The target was the HicB-like antitoxin of toxin-antitoxin system domain-containing protein.

Target sequence: MFFSVGVESPENTHTAYGIIVPAFDRLNYGCISAADEMADIPVMAREVILSVVEEMMLSGAYSVEDITDAGVATYAGESEYAGFDTWFMIDVDLSEFSGKQQRINITLPDVLIKRIDQFIQGNRLEYRDRSHFLAQAARHELTGNHLF

Starting binder sequence: KARLYVAVQGNTINAALFIDGLNIRLRLNLEEETVTLTISDIESYSSASIEVDYDDYAEYAERFEEAESEEELLEIAIELIEEILSQ

Predicted structure:
């Protein structure tokens, strides 16, 4: 799915590049992010889009089909986005959010399972449970993002 | 010295910053009276969201409404993020 992305350049060295994805404003989800360098903007935009879509799906109130993008020309012409001086479109794969949850059984070394559980317990803000941790780890490996 | 971005869209205040490999996003809605903090890892696309009790942070909502500059908004946003994370 294509998303319009607006960028606000920093005015000083204390402020990041601002990133906004207006498609979510009508759904009452602020989709906003930041980047330290211009080269990081596409990665940060993709990350925030996936994060907000996941939040929306977990709420149970939305489906992927509820998300629509009106296009750059529409958003860039609106006064509420006047501060965003650069616009581009990004294609984000949302196919993982259109599927149903499926229970699977896997076998892992017990030492690895204990390490995962300890890591989750120490990082509850990032990880809800084993399933959440493993899904995020699999997503990371499957995306193959080696920009760093 | 994290670089922060703050945007006000109607009744919603959004802030975002990147620190220690994490993207931290704050969303505060003055009309719906909600505060959500989202933390994500940009390498793995892993994230978690926490909706906290707005009433516990109403002082910050008032400060956002009274702010007259971007510098004030940035200061309030950083303090609120730190307060939530200190829980």
């Amino acid at each position: 799915m294509f998303f319009s992305v607006g960028v606000e350049s920093p005015e000083n060295t204390h402020t990041a590049y601002g990133i906004i994805v207006p498609a979510f404003d009508r759904l009452n989800y602020g989709c906003i992010s930041a980047a330290d360098e211009m080269a990081d903007i596409p990665v940060m935009a993709r990350e925030v889009i996936l994060s907000v879509v996941e939040e929306m799906m977990l709420s149970g109130a939305y489906s992927v089909e509820d998300i629509t993008d009106a296009g750059v020309a529409t958003y860039a012409g609106e006064s509420e986005y006047a501060g965003f001086d650069t616009w581009f479109m990004i294609d984000v794969d949302l196919s993982e959010f259109s599927g149903k949850q499926q229970r699977i059984n896997i076998t892992l070394p017990d030492v690895l399972i204990k390490r995962i559980d300890q890591f989750i317990q120490g990082n509850r803000l990032e990880y809800r449970d084993r399933s959440h941790f493993l899904a995020q780890a699999a997503r990371h490996e499957l995306t193959g993002n080696h920009l760093f | 010295k994290a670089r922060l971005y703050v945007a006000v869209q109607g009744n919603t205040i959004n802030a975002a910053l990147f620190i220690d490999g994490l993207n931290i996003r704050l969303r505060l809605n003055l009309e719906e009276e909600t505060v959500t903090l989202t933390i994500s890892d940009i390498e793995s696309y892993s994230s978690a969201s926490i909706e906290v009790d707005y009433d516990d942070y109403a002082e910050y909502a008032e400060r956002f409404e009274e702010a007259e500059s971007e510098e004030e908004l940035l200061e309030i946003a950083i303090e609120l993020i730190e307060e939530i994370l200190s829980q």

The structures and binding effects described here are plausible, but all were computed and none was measured.

Round 1 tried I39L in the binder's fourth strand, where the isoleucine had no consistent contact with the target. The predicted outcome for target engagement was no real change, so the starting design remained the incumbent. The leucine rested against target F148, the last residue of that chain, which may have been too mobile to offer much grip.

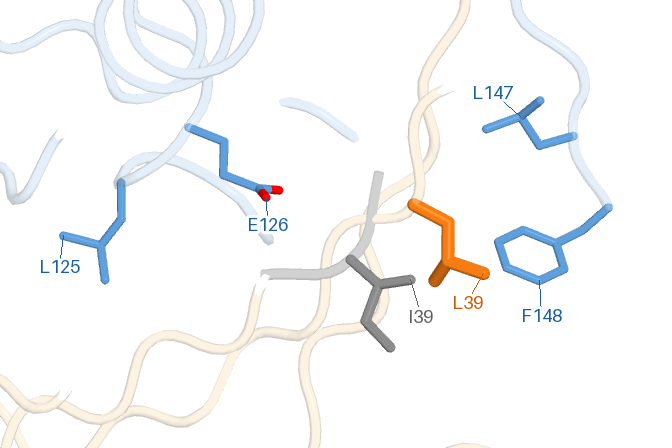
I39L is shown near target L125, E126, L147 and F148, with the old side chain gray, the new one orange and target residues blue. The close-ups each come from a single predicted structure, whose polar contacts are dashed; the text goes by what most predictions agree on, which may be fewer bonds.

Round 2 made T38V on the same strand, replacing a threonine that grazed target S51 and E55. Variant and incumbent were predicted to bind about equally. The valine only brushed S51. Binder Q9 and R27 gained hydrogen bonds to target D25 and the G30 backbone, perhaps offsetting the loss of binder R25's salt bridge to target E47 and binder Y45's contact with target R46.

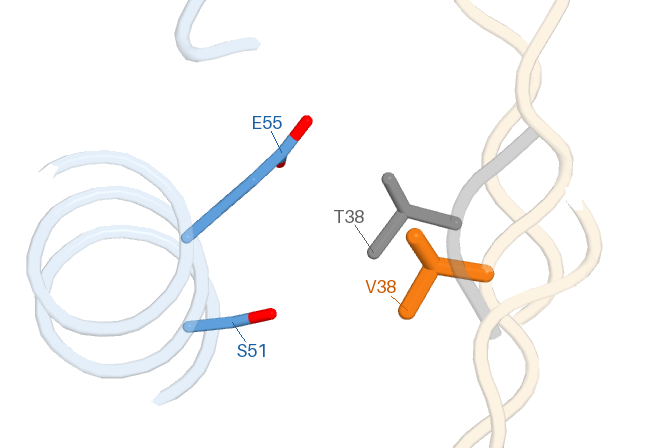
T38V is shown with target S51 and E55.

In round 3, S47K replaced a fifth-strand serine that hydrogen-bonded to target E54. The mutation left modelled binding essentially unchanged. The lysine formed a salt bridge with E54 and hydrogen-bonded to target S51, but the cost of desolvating and ordering a long, charged side chain may have absorbed the benefit.

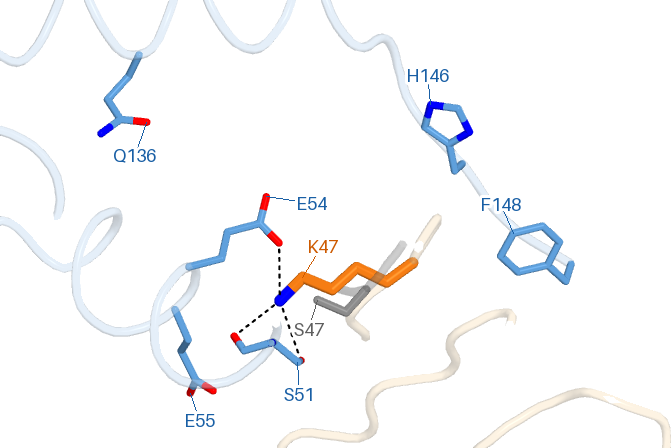
S47K is shown near target S51, E54 and E55.

Round 4, Y45N, removed a fifth-strand ring that lay against target helix residues R46, E47 and L50, as well as target T143. In the model, the binder appeared no better or worse for it. The asparagine made no lasting contact, while binder S40 settled against target E47. The tyrosine probably contributed less than its footprint suggested.

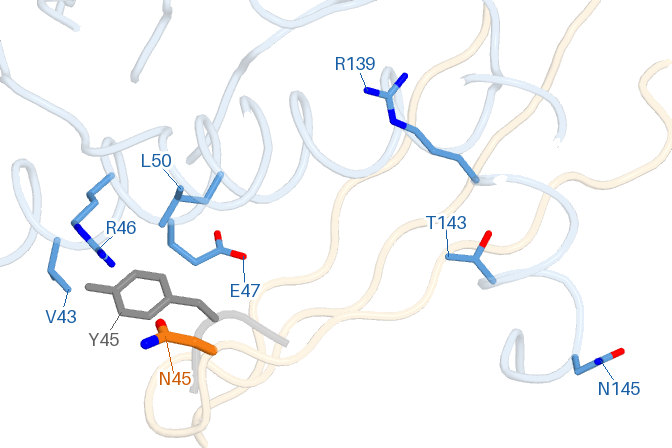
Y45N is shown near target R46, E47, L50 and T143.

Round 5 reversed a charge with R27E, at a third-strand arginine that leaned on target Y29 and formed a salt bridge with target E55. The computed effect on engagement was negligible. The glutamate sat near the like-charged E55, and the binder shifted, bringing its K1 against target H14, T15 and A16 while giving up contacts with target I32, S33 and M44. That rearrangement may have masked the cost of the repulsion.

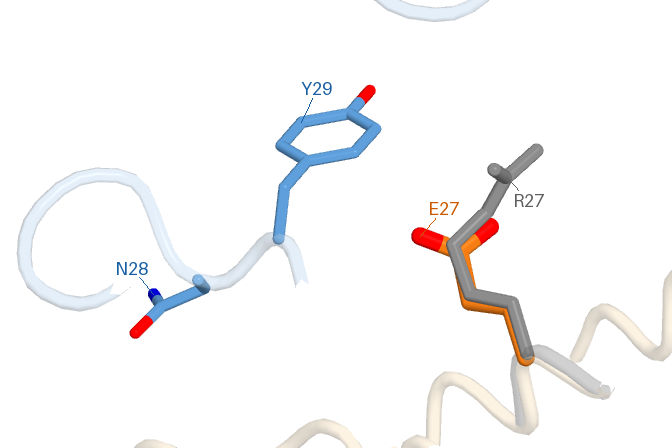
R27E is shown near target N28 and Y29, with the old binder superimposed on the new pose.

Round 6 tested S47T, again replacing the serine that bonded to target E54. Set against the incumbent, the variant was expected to bind about the same. The threonine hydrogen-bonded to target S51 instead, apparently an even exchange of polar partners along the target helix.

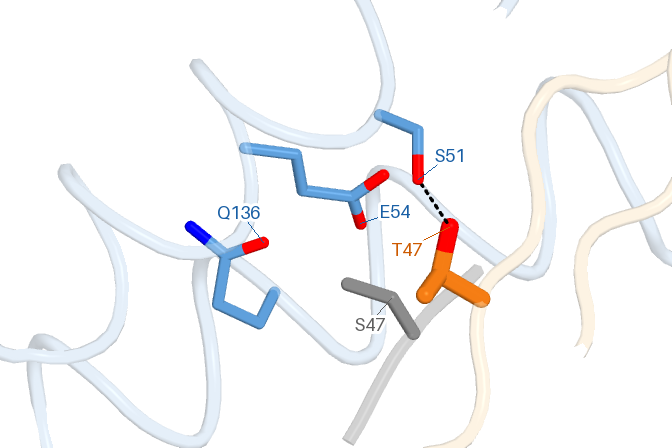
S47T is shown with target S51, E54 and Q136.

Round 7 introduced R3Q in the loop before the binder's first strand. The arginine lay along target H14, T15 and A16 and hydrogen-bonded to the backbone of target D36. The mutation weakened predicted binding and was dropped. No reliable placement of the binder emerged, so there were no new contacts to read, but glutamine plausibly lacked the reach or charge to hold both target segments.

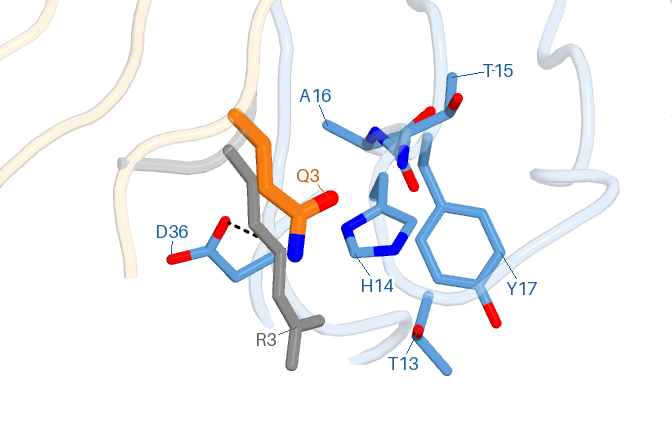
R3Q is shown near target H14, T15, A16 and D36.

Round 8 made A16R in the second strand, where the binder's alanine nestled against target S33 and A34. In the model, this appeared to leave the binder worse at engaging the target. The complex could not be modelled with confidence. A methyl group so close to a target strand probably occupied a space too tight for arginine.

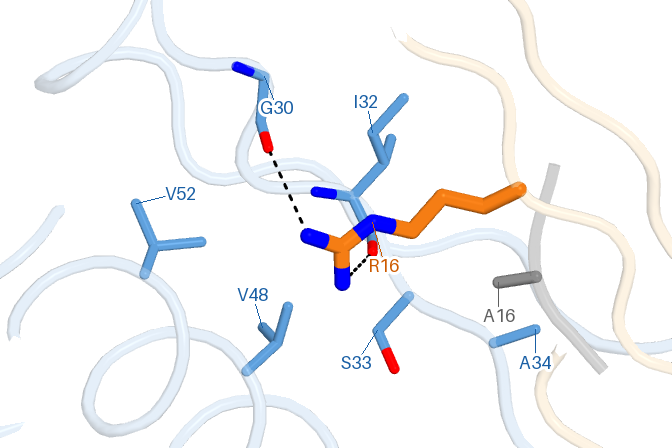
Binder A16R is shown near target I32, S33, A34 and V48.

In round 9, S40R replaced a fourth-strand serine that hydrogen-bonded to target E47. The predicted result was a loss of binding, and the incumbent stayed. Arginine beside glutamate might have been expected to form a salt bridge, but no convincing bound arrangement was found, perhaps because there was too little room against the target helix.

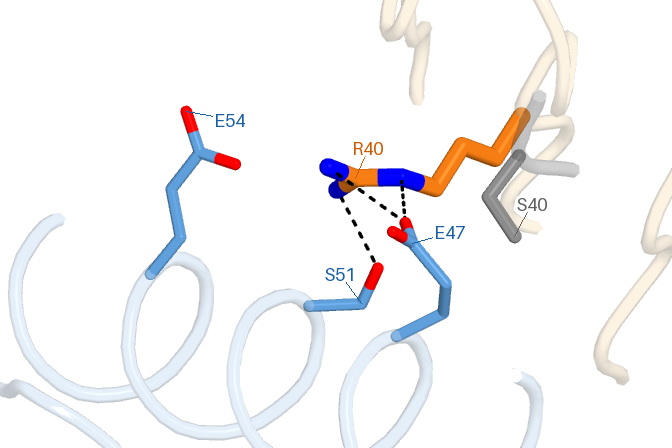
S40R is shown with target E47, S51 and E54.

Round 10 tried S40K, removing the same hydroxyl from beside target E47. Compared with the incumbent, this variant was predicted to bind more weakly, and its position on the target was likewise uncertain. With both long, basic residues faring poorly, the site seemed to value a compact side chain above a complementary charge.

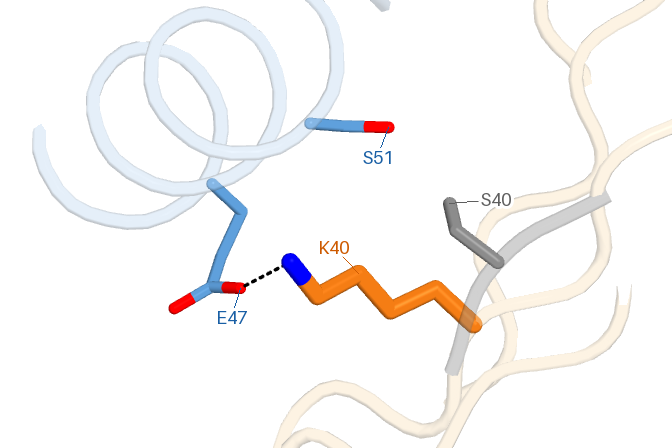
S40K is shown with target E47 and S51.

Round 11 made N23H in the third strand, where the asparagine hydrogen-bonded to target S33 and E47 and touched target M44. The mutation left computed binding about where it was. The histidine kept only the M44 contact, and the binder moved. Its first strand gained contacts with target H14, I32 and A34, which may have compensated for losses at target S33, E47 and F84.

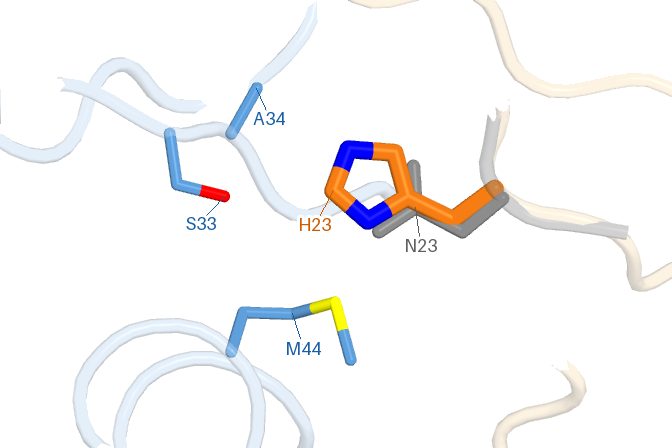
N23H is shown with target S33, A34 and M44, with the old binder overlaid on the new pose.

Round 12, E32D, shortened a binder loop residue that only skimmed target N28. The modelled binder seemed neither better nor worse at holding the target. The aspartate had no persistent partner, as might be expected of a conservative change at the rim of the interface.

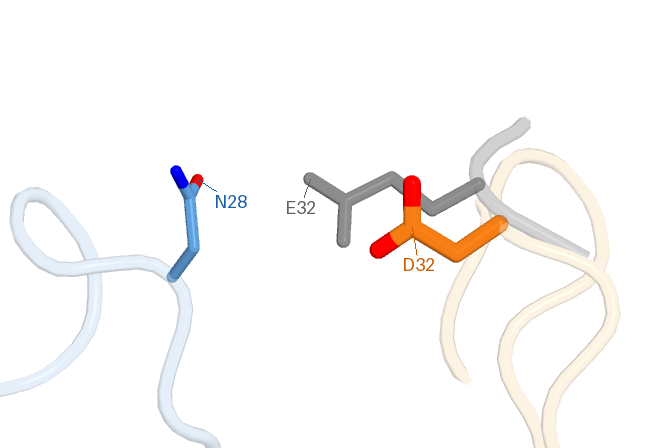
Binder E32D is shown with target N28.

Round 13 tested T38Y, placing a ring where threonine lightly touched target S51 and E55. The outcome for predicted engagement was no appreciable change, leaving the starting design in place. The tyrosine lay against E55 and hydrogen-bonded to it, and the binder gained hydrogen bonds to target H14, D25 and D36. As with valine, however, binder R25 lost its salt bridge to target E47 and binder Y45 left target R46, so gains and losses may have cancelled.

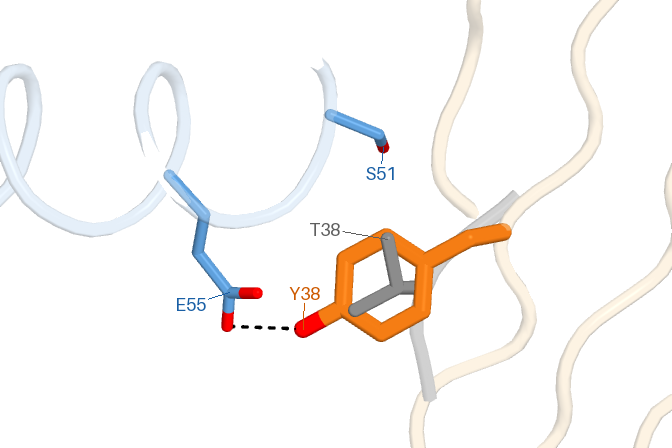
T38Y is shown with target S51 and E55.

Round 14 made L4I in the first strand, where the leucine's backbone hydrogen-bonded to that of target A16. This variant was predicted to bind more tightly than the incumbent and took its place. I4 kept the pairing with target A16 and extended it to target H14, while binder Q9 bonded to target D25 and binder R27 to the backbone of target G30. Beta-branched residues favor an extended backbone, so isoleucine may have steadied the paired strand. Each of these bonds had appeared in neutral variants, though, so none alone explained the gain.

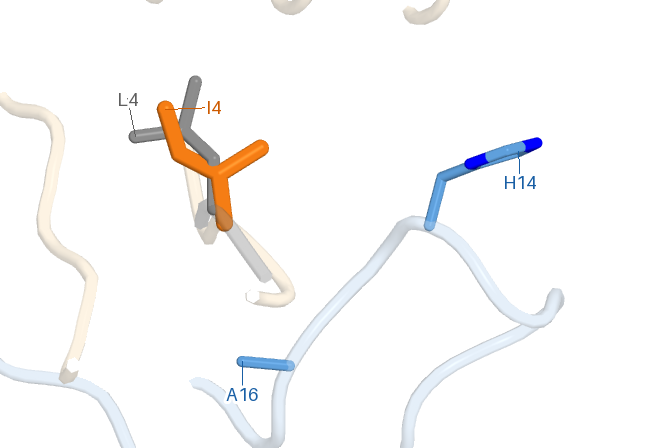
L4I is shown with target H14 and A16.

Round 15 added A48S to the design now carrying L4I, changing a fifth-strand alanine that sat against target L147. The mutation left expected binding much the same and was not kept. The serine made only glancing contact with target H146 and F148, and binder R27 lost its bond to target G30. Again, the target's tail seemed to count for little.

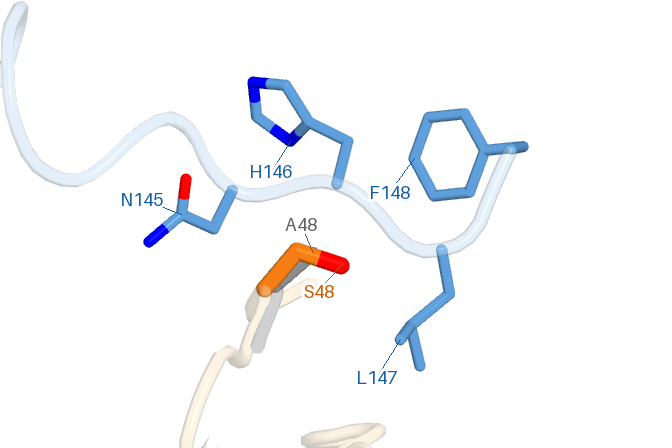
A48S is shown with target N145, H146, L147 and F148.

Round 16 tried R3S. In the incumbent, the arginine stretched along target T13 through A16 and bonded to the backbone of target D36. In the model, the mutation left the binder far worse at binding. The serine still touched target A16 and hydrogen-bonded to D36, but no longer covered T13 through T15. The binder shifted, its Q9 losing target D25 and its N23 and I42 losing target E47, despite new contacts with target D36 and V43. Together with R3Q, this suggested that a shorter, neutral side chain could not replace arginine as an anchor.

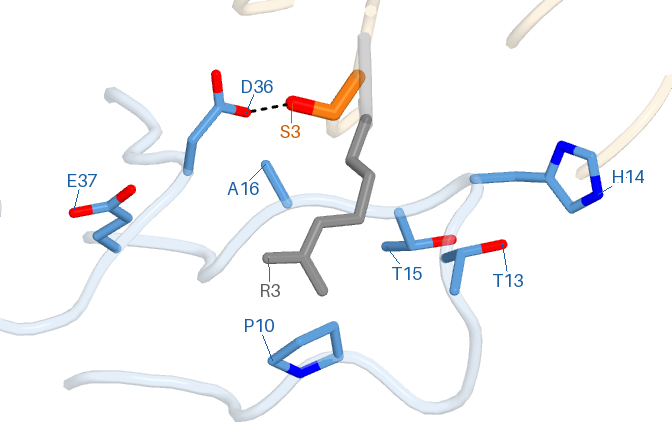
R3S is shown near target T13, H14, T15, A16 and D36.

Round 17 made A16Y, at the binder alanine facing target S33 and A34. The computed outcome was a loss of engagement, and the L4I design stayed. The tyrosine spread over target I32, S33 and A34 and hydrogen-bonded to the I32 backbone, but the binder was displaced. Although its R3 gained a salt bridge to target D36, binder R3, Y5 and F18 came away from target T13, F84 and M44, respectively. As with arginine here, bulk probably prevented close seating.

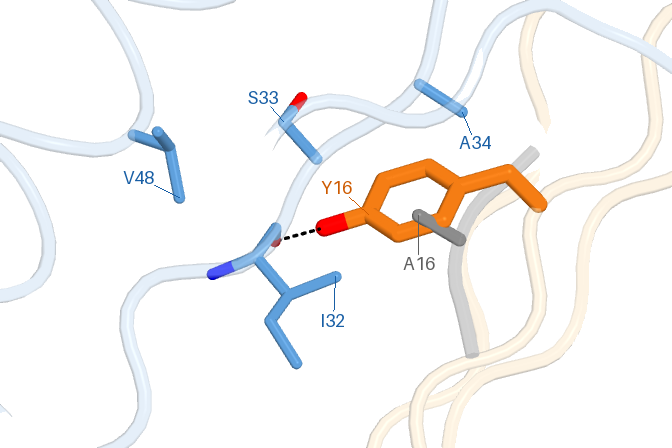
Binder A16Y is shown with target I32, S33, A34 and V48.

Round 18 introduced A7L in the first strand, where the alanine scarcely reached target I32. Against the incumbent, the variant was predicted to bind far more tightly, and it was carried forward. The leucine packed against target I32 and F84, which binder Y5 also touched, and only the bond from binder R27 to target G30 was lost. The larger side chain most likely filled a hydrophobic gap that alanine had left open.

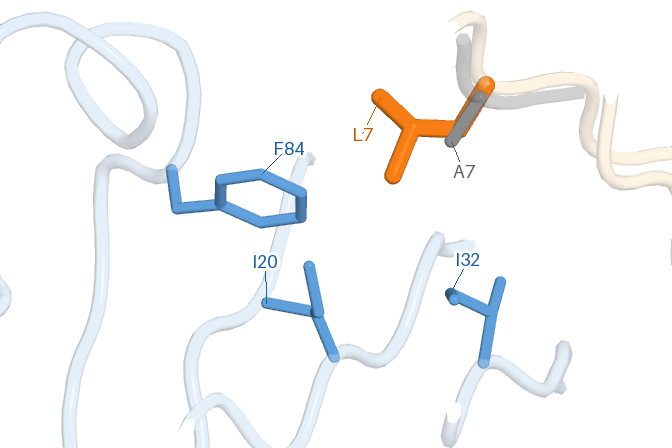
A7L is shown with target I20, I32 and F84.

The best design overall was L4I+A7L, with a confidently modelled interface and far better predicted binding than the start.

Final binder sequence: KARIYVLVQGNTINAALFIDGLNIRLRLNLEEETVTLTISDIESYSSASIEVDYDDYAEYAERFEEAESEEELLEIAIELIEEILSQ

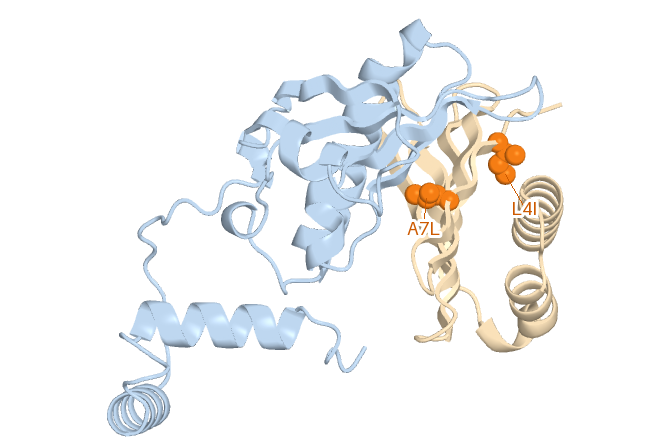
The whole final complex is shown with the target pale blue, the binder pale orange and the side chains changed by L4I+A7L as orange spheres.

The predictions favored a binder anchored by its first strand and the preceding loop. That meant arginine at position 3, spanning target H14 through A16 and reaching D36; isoleucine at 4, with its backbone paired to the target's; and a sizeable hydrophobic residue, here leucine, at 7 against target I32 and F84. Binder Y5 shared that patch, while binder F18 and I42 covered target M44 and binder R25 paired with target E47, but these positions were never varied.

The models also favored small residues at close approaches, namely alanine at binder 16 against target S33 and A34, and serine at binder 40 beside target E47. Binder positions 23, 27, 32, 38, 39, 45, 47 and 48 tolerated the mutations tried without predicted benefit, even when new polar contacts formed. The changes to avoid, by these predictions, were shorter, neutral residues at 3, bulk at 16 and long, basic side chains at 40.